Side-chain changes in an antibody against a DUF2913 family protein

The starting design is an antibody Fv modelled against a mostly helical surface of a DUF2913 family protein from the Klebsiella/Raoultella group. All structures and binding outcomes here are predictions, with no experimental measurements behind them.

Target: MNNSRPDINHQQKMADTEHFLWCALIALHLSRIDGKTPSPLMEHIFLQNWLVTAKKQRRFPQTVAKDIDYLIQLSRDLGPSAKLGQRLDTLWKTSIIRPQEDSPLSRLTRVIRILKCQGWSDITLKQRSWTAVKHVDINTEAPAIFILGIDLVECFSDAGDLTKSMDILSTGDADILFNAFKTEGLTIKMHPKKQSYFTIEN

Starting design: VH: QVQLVESGGGVVQPGRSLRLSCAASGFPFEFYRMHWVRQAPGKGLEWVALIGEGTSKKYYSDSVKGRFTISRDNSKNTLYLQLKSLRPDDTAVYYCVGRLPFSLFGGITHWGQGTLVTVSS VL: DIQMTQSPSSLSASIGDRVTITCRASRHIDDYLNWYQHKPGRAPKLLIYEASYSAAGVPSRFSGSGSGTDFTFTISSLQPEDFATYYCQQYYDNPSAFGGGTKVDIK

This is the structural model for those sequences.
């Protein structure tokens, strides 16, 4: 009977939780980009609403339902003192340090960290902004990697596997970008016609 | 490495007070719910008290309510239990327990090795 | 307060045996139930959380099931290191509560 517990296991629960944390952090980054969260209070309100909406819409598997409930209750009990953004970030960072399965999602997170250590910015775009820039060459003062925010949710499975190829934009040195992805074992290809466009292959 | 180290136990007479301390290291202490659990000689585990991630939510078992006070200092990564009006049936090993109620780490629970409180004349 | 009734209070078993321990809650606690293993002179070790999830590093022979008021903990094939006292704990409501414990002894 215990060997026939295929729908519930520790590895799957951890993968679902890591995905949830990633999505929450992406949502926070999007809100900052849009100028919706200029203060700690506004970040708190945003994250609280995001958590409540995620629960109501059943956006995540049942395996993380209690985690969502816990964070919602914590946000109500402590208000901004819950430090939801910092807490989510700390939980995410702790998950990538622990002994665990090595997923494409965790590898992408580490690629972004490598690039940031080299002075790059990571910029998460909403669909409208992504559509606006995909047909033009873009330039930035500092090197940047651009990610379509919804792709971080839709292109990865619950286990963190890349289930669809994922496009990125870069204004930085292509050799640096390729080396960071190579270091983490992810394959990217440059778009044949558009400078600055790259695809992470699944 | 995770450590929880209890101190402050000892032998005391009934009616006296003790203050237990638990020094934490190796984990983000402020994100954990902190508990005291005790085990009297020859008895099972008894939950004693809980303090939430902040400092305002405190819960006690009926056997200690009104006599024990749990507190924490997140800046020093330290949990406390003030034991007042001690009785012989408070004699037990007292464990410091940290629980992260987030499933990412399997509902991580860290236990100290315990500190012995003996209440006798 | 929620009371936890754990049974049996003790049992004797041989290596390789299937061992089953039950807990009943006095009120509905969903699946907010832990199972611990406790050996003399050591801190208790969490085995199962949320009634059915194995904690990190816990062997697959340990399992839990149930929700609401009736919960079961199983060791599918008892090993020499499994002789210990096992406790359930509800954390649905405060104050939290442990079951009375089940001592598993060698036959």
């Amino acid at each position: 009977m215990n060997n026939s517990r295929p729908d519930i296991n520790h590895q799957q629960k951890m993968a679902d939780t890591e995905h949830f944390l990633w999505c929450a952090l992406i949502a926070l980054h999007l809100s900052r980009i849009d100028g919706k969260t200029p203060s700690p209070l506004m970040e708190h309100i945003f994250l609280q609403n995001w958590l409540v909406t995620a629960k109501k819409q059943r956006r995540f598997p049942q395996t993380v339902a209690k985690d969502i409930d816990y964070l919602i209750q914590l946000s109500r009990d402590l208000g901004p003192s819950a430090k939801l953004g910092q807490r989510l970030d700390t939980l995410w960072k702790t998950s990538i340090i622990r002994p665990q399965e090595d997923s494409p999602l965790s590898r992408l997170t580490r690629v972004i960290r490598i690039l940031k250590c080299q002075g790059w910015s990571d910029i998460t775009l909403k669909q409208r902004s992504w559509t606006a820039v995909k047909h033009v060459d873009i330039n930035t003062e500092a090197p940047a990697i651009f990610i379509l925010g919804i792709d971080l949710v839709e292109c990865f499975s619950d286990a963190g596997d890349l289930t669809k190829s994922m496009d990125i934009l870069s204004t930085g040195d292509a050799d640096i970008l390729f080396n960071a992805f190579k270091t983490e074992g992810l394959t990217i290809k440059m778009h044949p016609k558009k400078q600055s466009y790259f695809t992470i292959e699944n | 490495q995770v450590q929880l180290v209890e101190s402050g136990g000892g032998v005391v007479q009934p009616g006296r007070s003790l203050r237990l301390s638990c020094a934490a290291s190796g984990f983000p202490f402020e994100f954990y719910r902190m508990h005291w659990v005790r085990q009297a000689p020859g008895k099972g585990l008894e939950w004693v008290a809980l303090i939430g991630e902040g400092t305002s939510k405190k819960y006690y078992s009926d056997s200690v309510k009104g006599r024990f006070t749990i507190s924490r200092d997140n800046s020093k990564n330290t949990l406390y239990l003030q034991l007042k009006s001690l009785r012989p049936d408070d004699t037990a090993v007292y464990y410091c327990v940290g629980r992260l109620p987030f499933s990412l780490f399997g509902g991580i629970t860290h236990w100290g090795q315990g500190t012995l409180v003996t209440v006798s004349s | 307060d929620i009371q936890m009734t754990q049974s049996p209070s003790s049992l004797s078993a041989s290596i390789g045996d299937r061992v089953t321990i039950t807990c009943r809650a006095s009120r509905h606690i969903d699946d907010y139930l832990n199972w611990y293993q406790h050996k003399p002179g050591r801190a208790p070790k969490l085995l199962i959380y949320e009634a059915s999830y194995s904690a990190a590093g816990v062997p697959s022979r340990f399992s839990g099931s149930g929700s609401g008021t009736d919960f079961t903990f199983t060791i599918s094939s008892l090993q020499p290191e499994d002789f210990a006292t096992y406790y359930c704990q509800q954390y649905y409501d405060n104050p939290s509560a442990f079951g009375g414990g089940t001592k598993v002894d060698i036959k």

Heavy- and light-chain residues carry the prefixes H: and L:, and unprefixed residues belong to the target. Numbering is sequential along each chain and follows no antibody scheme.

CDR-H3 sits at the centre of the interface. H:Phe102 nestles among Thr17, Phe20, Leu21, Asp67, Tyr70, Leu71 and Leu91, a largely hydrophobic patch, with H:Leu100, H:Pro101, H:Leu104 and H:Phe105 adding contacts nearby. H:Ser103 hydrogen-bonds to Thr17 and Asp67, and H:Glu53 to Tyr70. Around them, salt bridges join H:Glu30 to Lys83, H:Lys57 to Asp77, L:Asp31 to Lys66 and L:Glu50 to Lys13.

1. The first step assesses H:F102Y, and the variant is predicted to bind less strongly than the starting design. Tyrosine gains a hydrogen bond to Arg87 but gives up Thr17, Phe20 and Leu21, and H:Ser103 loses a hydrogen bond to Asp67. The added hydroxyl probably suits this greasy patch poorly, so phenylalanine stays.

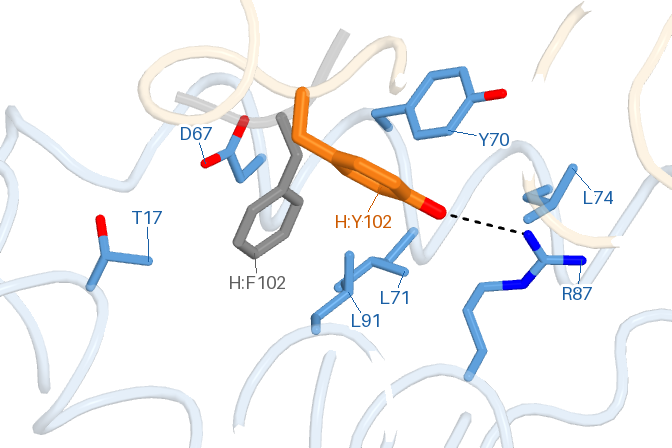
H:F102Y near target Thr17, Tyr70, Arg87 and Leu91, with the old side chain gray, the new one orange and target residues blue. Here and below, any dashes link polar atoms that lie close in one sampled model; only those that persist from model to model count as bonds in the text.

2. Bottom line on H:E53F: poorer predicted binding than the starting design. The ring keeps contact with Leu74 but loses Tyr70, including the glutamate's hydrogen bond, and H:Phe102 slips from Tyr70 and Leu71. Hydrophobic bulk seems a poor substitute for a well-placed polar contact, and the change is dropped.

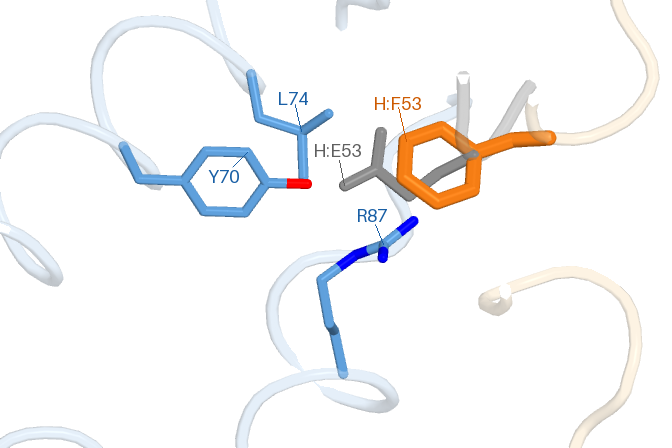
H:E53F with target Tyr70, Leu74 and Arg87.

3. As a result of H:L104A, predicted affinity is gained over the starting design. Leucine lies against Thr17 and Ser95, whereas alanine meets Lys13 and Thr17. L:Glu50 gains a salt bridge to Lys66, although H:Ser103 loses a hydrogen bond to Asp67. The smaller side chain may let the loop settle more comfortably against the helix. This becomes the best design so far.

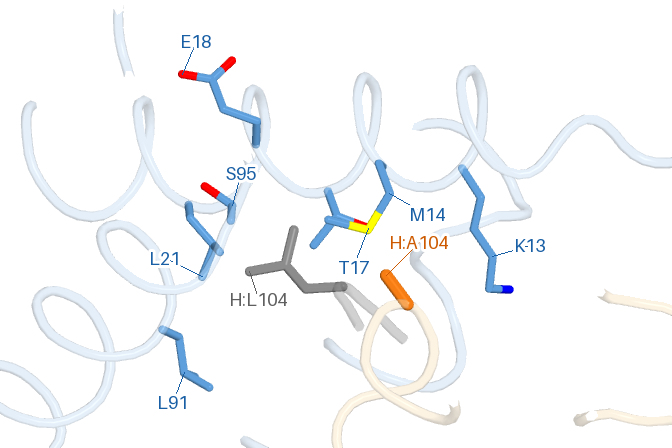
H:L104A with target Lys13, Met14, Thr17 and Ser95.

4. Binding is next assessed for H:G54D with H:I108K, and the variant is predicted to bind more strongly than the best design so far. H:Asp54 rests against Leu78, which glycine only grazes, though it brings a negative charge close to Asp77. H:Lys108 merely brushes Thr94, as isoleucine does, and H:Ala104 picks up Met14. The added packing may outweigh the repulsion, but neither change can be credited alone. Both are carried forward.

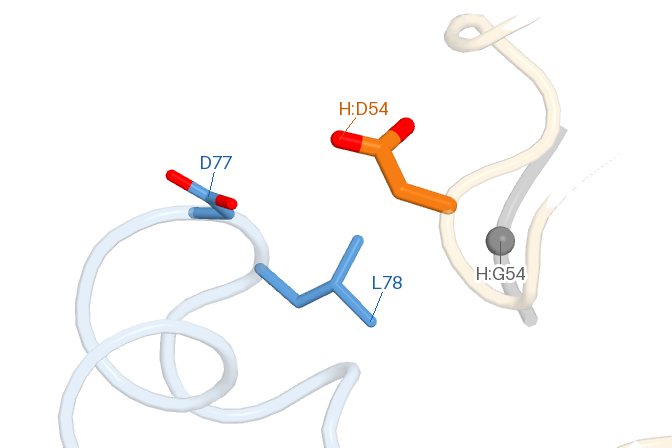
H:G54D with target Asp77 and Leu78.

5. The verdict on H:P28T, H:A104L and H:K108I together: far poorer predicted binding than the best design so far. Threonine loosens the proline's contact with Thr90, while the other two positions keep their partners. Elsewhere, H:Phe105 loses Met14 and L:Glu50 loses its bridge to Lys66. Crowding by the restored leucine would agree with step 3, although the other changes may contribute. None is kept.

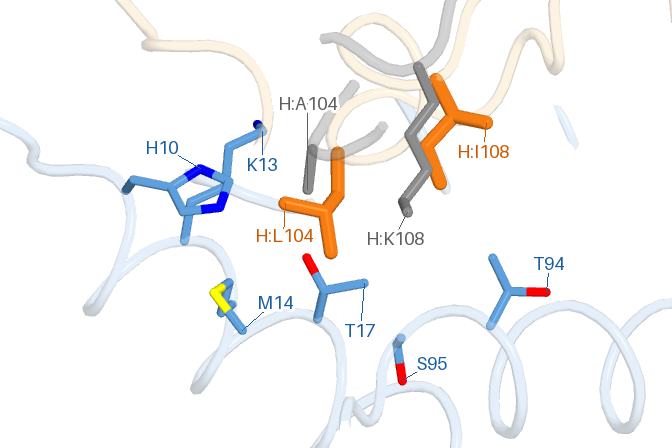
H:A104L and H:K108I with target Lys13, Met14, Thr17 and Thr94.

6. With H:G52R and L:S96Y, predicted affinity is lost relative to the best design so far. Neither original residue holds the target steadily. The tyrosine does not either, and the arginine only skims Leu74 and Asp77. H:Asp54 is no longer close to Asp77, but the salt bridge from H:Lys57 to Asp77 also disappears, and H:Ala104 leaves Met14. The added bulk may disturb neighbours while offering little in return. Both changes are discarded.

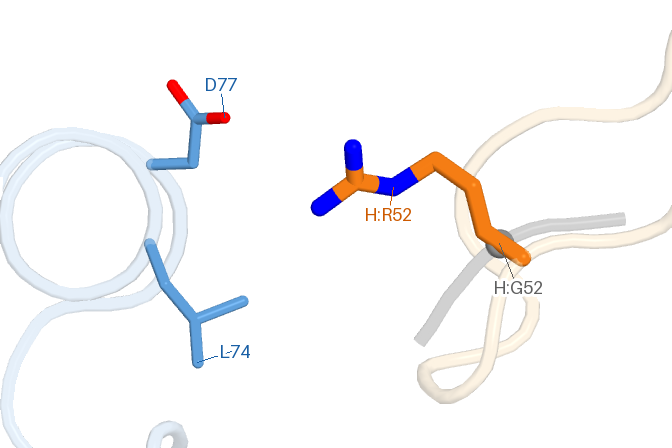
H:G52R with target Leu74 and Asp77.

7. The variant assessed here combines H:G106Y, L:Y32D and L:P95R, and it is expected to bind more strongly than the best design so far. L:Tyr32 leans on Lys66, whereas L:Asp32 forms a salt bridge with it, and L:Glu50 gives up its own. The other two positions make no lasting target contact before or after. CDR-H3 contacts also shift: H:Leu100 gains Thr94, H:Phe105 takes over Thr17 from H:Ala104, and H:Ser103 loses its backbone hydrogen bond to Asp67. Charge pairing is a plausible contributor, but its effect is not isolated. All three changes are carried forward.

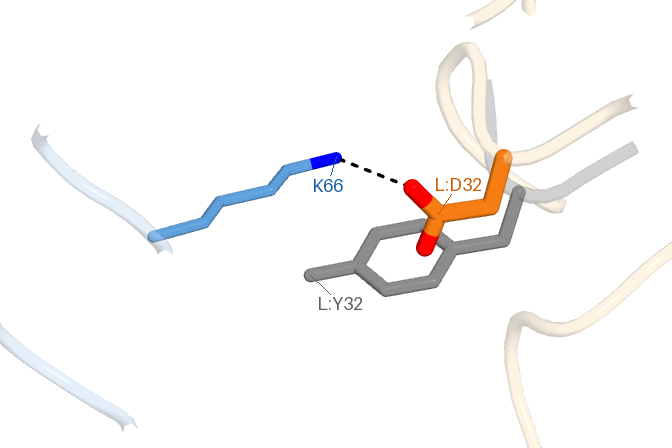
L:Y32D with target Lys66.

8. Bottom line on H:K108N with L:D31E: predicted binding is about unchanged. In the best design so far, H:Lys108 now hydrogen-bonds to the backbone of Thr94 and L:Asp31 pairs with Lys66. Both interactions vanish in the variant, which suggests that they are dispensable, perhaps in part because L:Asp32 still engages Lys66. Neither change is adopted.

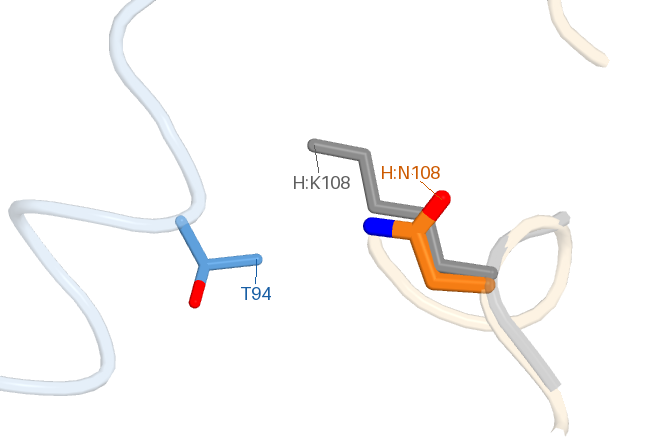
H:K108N with target Thr94.

9. As a result of H:R33S and H:L100Y, computed affinity falls far below that of the best design so far. Serine loses the arginine's faint contact with Tyr70, and tyrosine keeps Leu91 but not Thr94. H:Phe105 leaves Thr17 and H:Lys108 loses its hydrogen bond, though H:Ser103 regains its backbone bond to Asp67. The ring may fit badly, or the arginine may support the loops in ways that target contacts do not reveal. The pair is rejected.

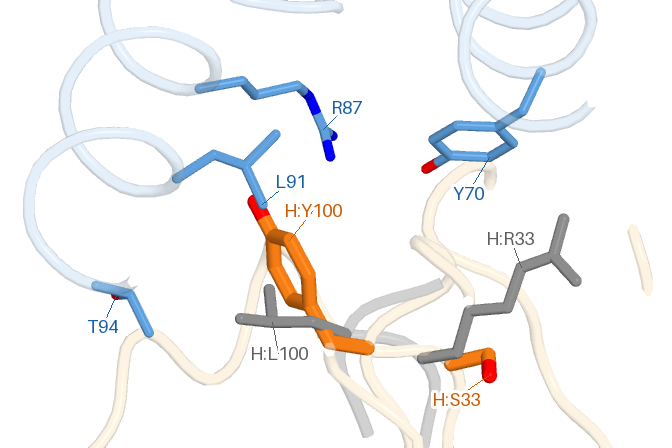
H:L100Y and H:R33S with target Tyr70, Arg87, Leu91 and Thr94.

10. When H:L100V and H:A104L are assessed together, the variant is predicted to bind far less strongly than the best design so far. The shorter valine trades firm contact with Leu91 and Thr94 for glancing contact with Tyr70 and Leu91. H:Leu104 loses the alanine's hold on Lys13 and Met14 and finds no stable replacement, while H:Phe105 parts from Thr17 and Ser95. New contacts elsewhere apparently cannot make up for a poorly seated CDR-H3. Neither change is kept.

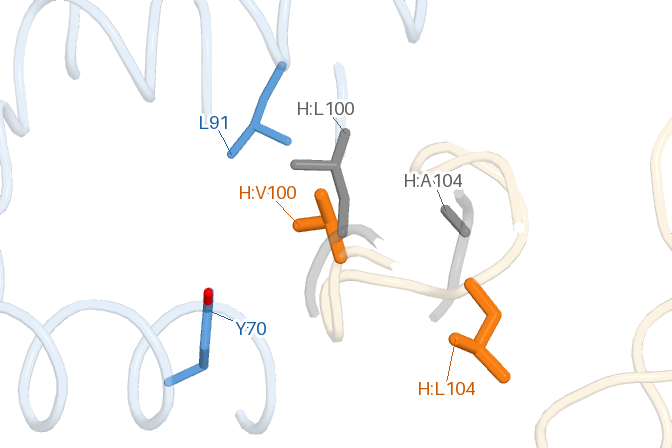
H:A104L and H:L100V with target Tyr70 and Leu91, the old binder laid onto the new pose.

11. The verdict on H:T55P: modelled binding about matches the best design so far. Neither threonine nor proline engages the target consistently, and the loop seems to tolerate the stiffer residue. Threonine stays.

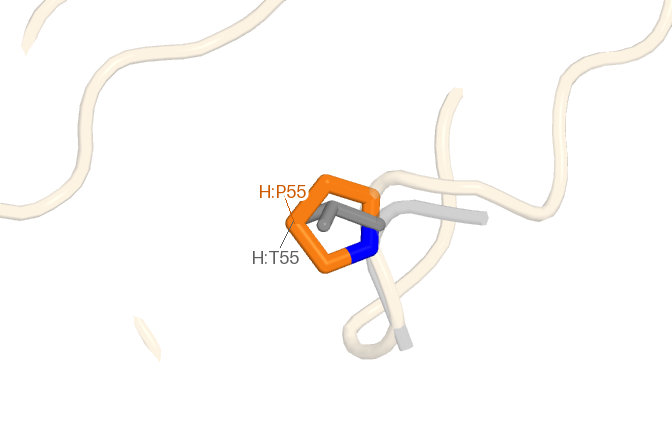
H:T55P, with no target residue close enough to be drawn.

12. With H:F31Y and H:F102L, predicted affinity drops below that of the best design so far. H:Tyr31 keeps Arg87 and Thr90 but loses Lys83 and Gln86. H:Leu102 retains Asp67 and Leu91 but no longer reaches Thr17, Leu21, Tyr70 or Leu71. Leucine is hydrophobic, yet probably too small to cover what the ring does. Either change could account for the decline, and both are dropped.

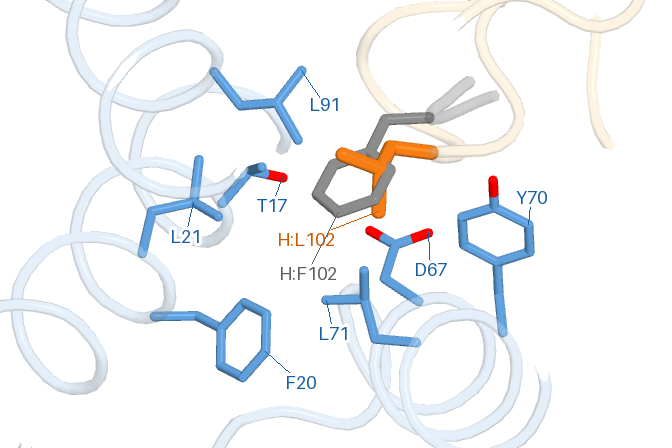
H:F102L with target Thr17, Leu21, Asp67, Tyr70, Leu71 and Leu91.

13. This step assesses H:E53A with H:F102L, and the variant is computed to bind far less strongly than the best design so far. Leucine again reaches only Asp67 and Leu91, and alanine cannot supply the glutamate's hydrogen bond to Tyr70. Both changes therefore loosen the grip on the same target ring, which may explain the size of the loss despite contacts gained elsewhere. Neither is retained.

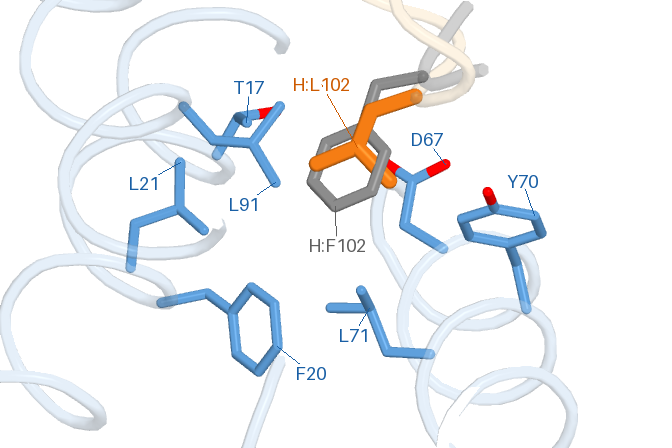
H:F102L with target Phe20, Leu21, Asp67, Tyr70 and Leu91.

14. Bottom line on H:P101L with L:Y53W: much poorer predicted binding than the best design so far. Leucine meets Tyr70 as proline does. Tryptophan keeps Lys13 and exchanges Asn9 for Arg5, Ile8 and Thr63, while H:Leu100 loses Thr94 and L:Tyr49 loses its packing against His10. These contacts do not readily explain so large a fall. Proline may be needed to shape CDR-H3, but that is an inference. Both changes are set aside.

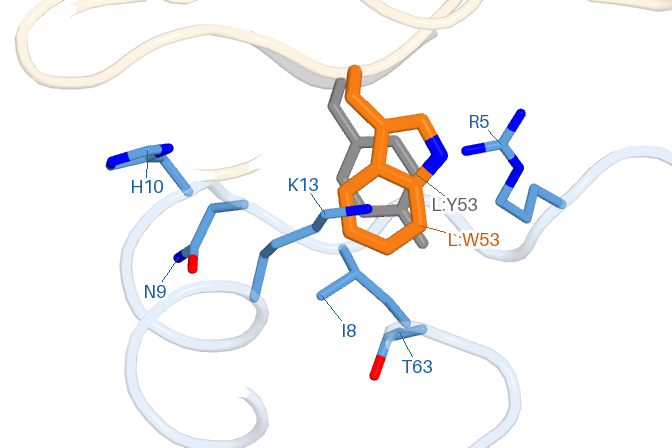
L:Y53W with target Arg5, Ile8, Asn9, Lys13 and Thr63.

15. As a result of H:P28R, H:S103M and H:F105P, a great deal of predicted affinity is lost. In the best design so far, H:Pro28 rests on Thr90, H:Ser103 lightly meets Lys13 and Asp67, and H:Phe105 spans Met14, Thr17, Leu91, Thr94 and Ser95. The variant cannot be placed reliably on the target, so its contacts are unknown. Replacing that broad ring with a backbone-constraining proline is one plausible cause. All three changes are rejected.

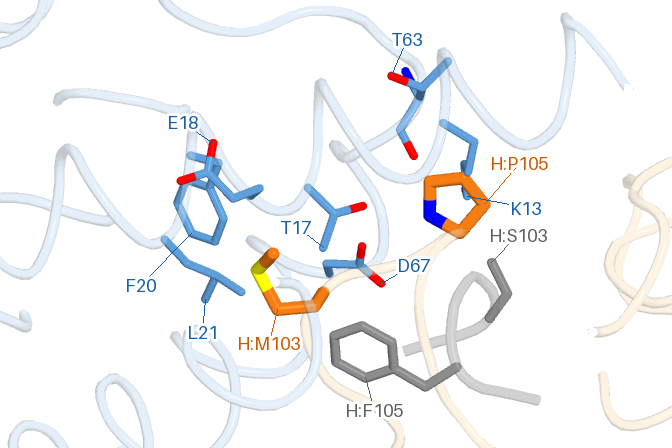
H:F105P and H:S103M with target Lys13, Thr17 and Asp67, the variant laid onto the earlier design's pose.

16. Assessed on its own, H:F31Y gives a variant predicted to bind less strongly than the best design so far. As in step 12, the ring keeps Arg87 and Thr90 but loses Lys83 and Gln86. H:Leu100 also leaves Thr94, and L:Tyr53 leaves Asn9. The hydroxyl probably shifts the ring despite its polar surroundings, and phenylalanine stays. Since this change is costly alone, the loss in step 12 cannot simply be assigned to H:F102L.

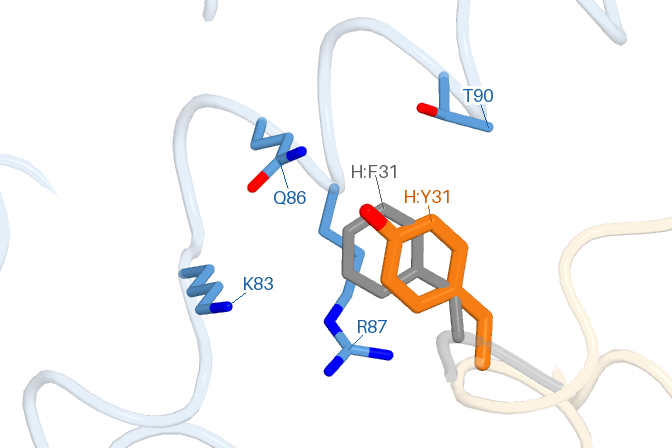
H:F31Y with target Lys83, Gln86, Arg87 and Thr90.

The best design overall comes from step 7 and carries H:G54D, H:L104A, H:G106Y, H:I108K, L:Y32D and L:P95R. It is predicted to bind far better than the starting design, and its interface is modelled with confidence.

Final design: VH: QVQLVESGGGVVQPGRSLRLSCAASGFPFEFYRMHWVRQAPGKGLEWVALIGEDTSKKYYSDSVKGRFTISRDNSKNTLYLQLKSLRPDDTAVYYCVGRLPFSAFYGKTHWGQGTLVTVSS VL: DIQMTQSPSSLSASIGDRVTITCRASRHIDDDLNWYQHKPGRAPKLLIYEASYSAAGVPSRFSGSGSGTDFTFTISSLQPEDFATYYCQQYYDNRSAFGGGTKVDIK

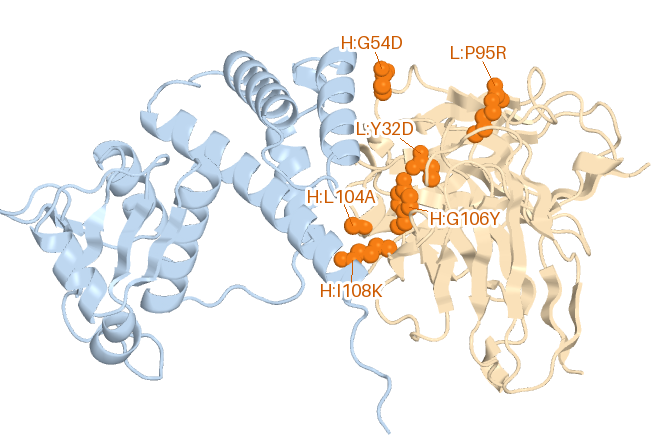
The whole final complex, with the target pale blue, the binder pale orange and side chains that differ from the start as orange spheres.

Against this target, the predictions favor a closely fitted hydrophobic CDR-H3. That means phenylalanine at H:102 among Leu21, Tyr70, Leu71 and Leu91, another at H:105 reaching from Met14 to Ser95, and a small alanine at H:104. H:Leu100 and H:Pro101 are worth preserving, although they, like H:Phe105, are changed only in combinations. Beside this core, the models prefer phenylalanine to tyrosine at H:31, and a glutamate at H:53 that hydrogen-bonds to Tyr70.

At the rim, the favored design offers acidic side chains to the target's lysines: H:Glu30 to Lys83, L:Glu50 to Lys13 and L:Asp32 to Lys66. H:Lys57 pairs with Asp77, and H:Asp54 lies against Leu78. Positions H:55, H:108 and L:31 appear more forgiving. The predictions argue against a hydroxyl on the ring at H:31 or H:102, leucine at H:104, changes that loosen the hold on Tyr70, and added bulk that displaces existing contacts.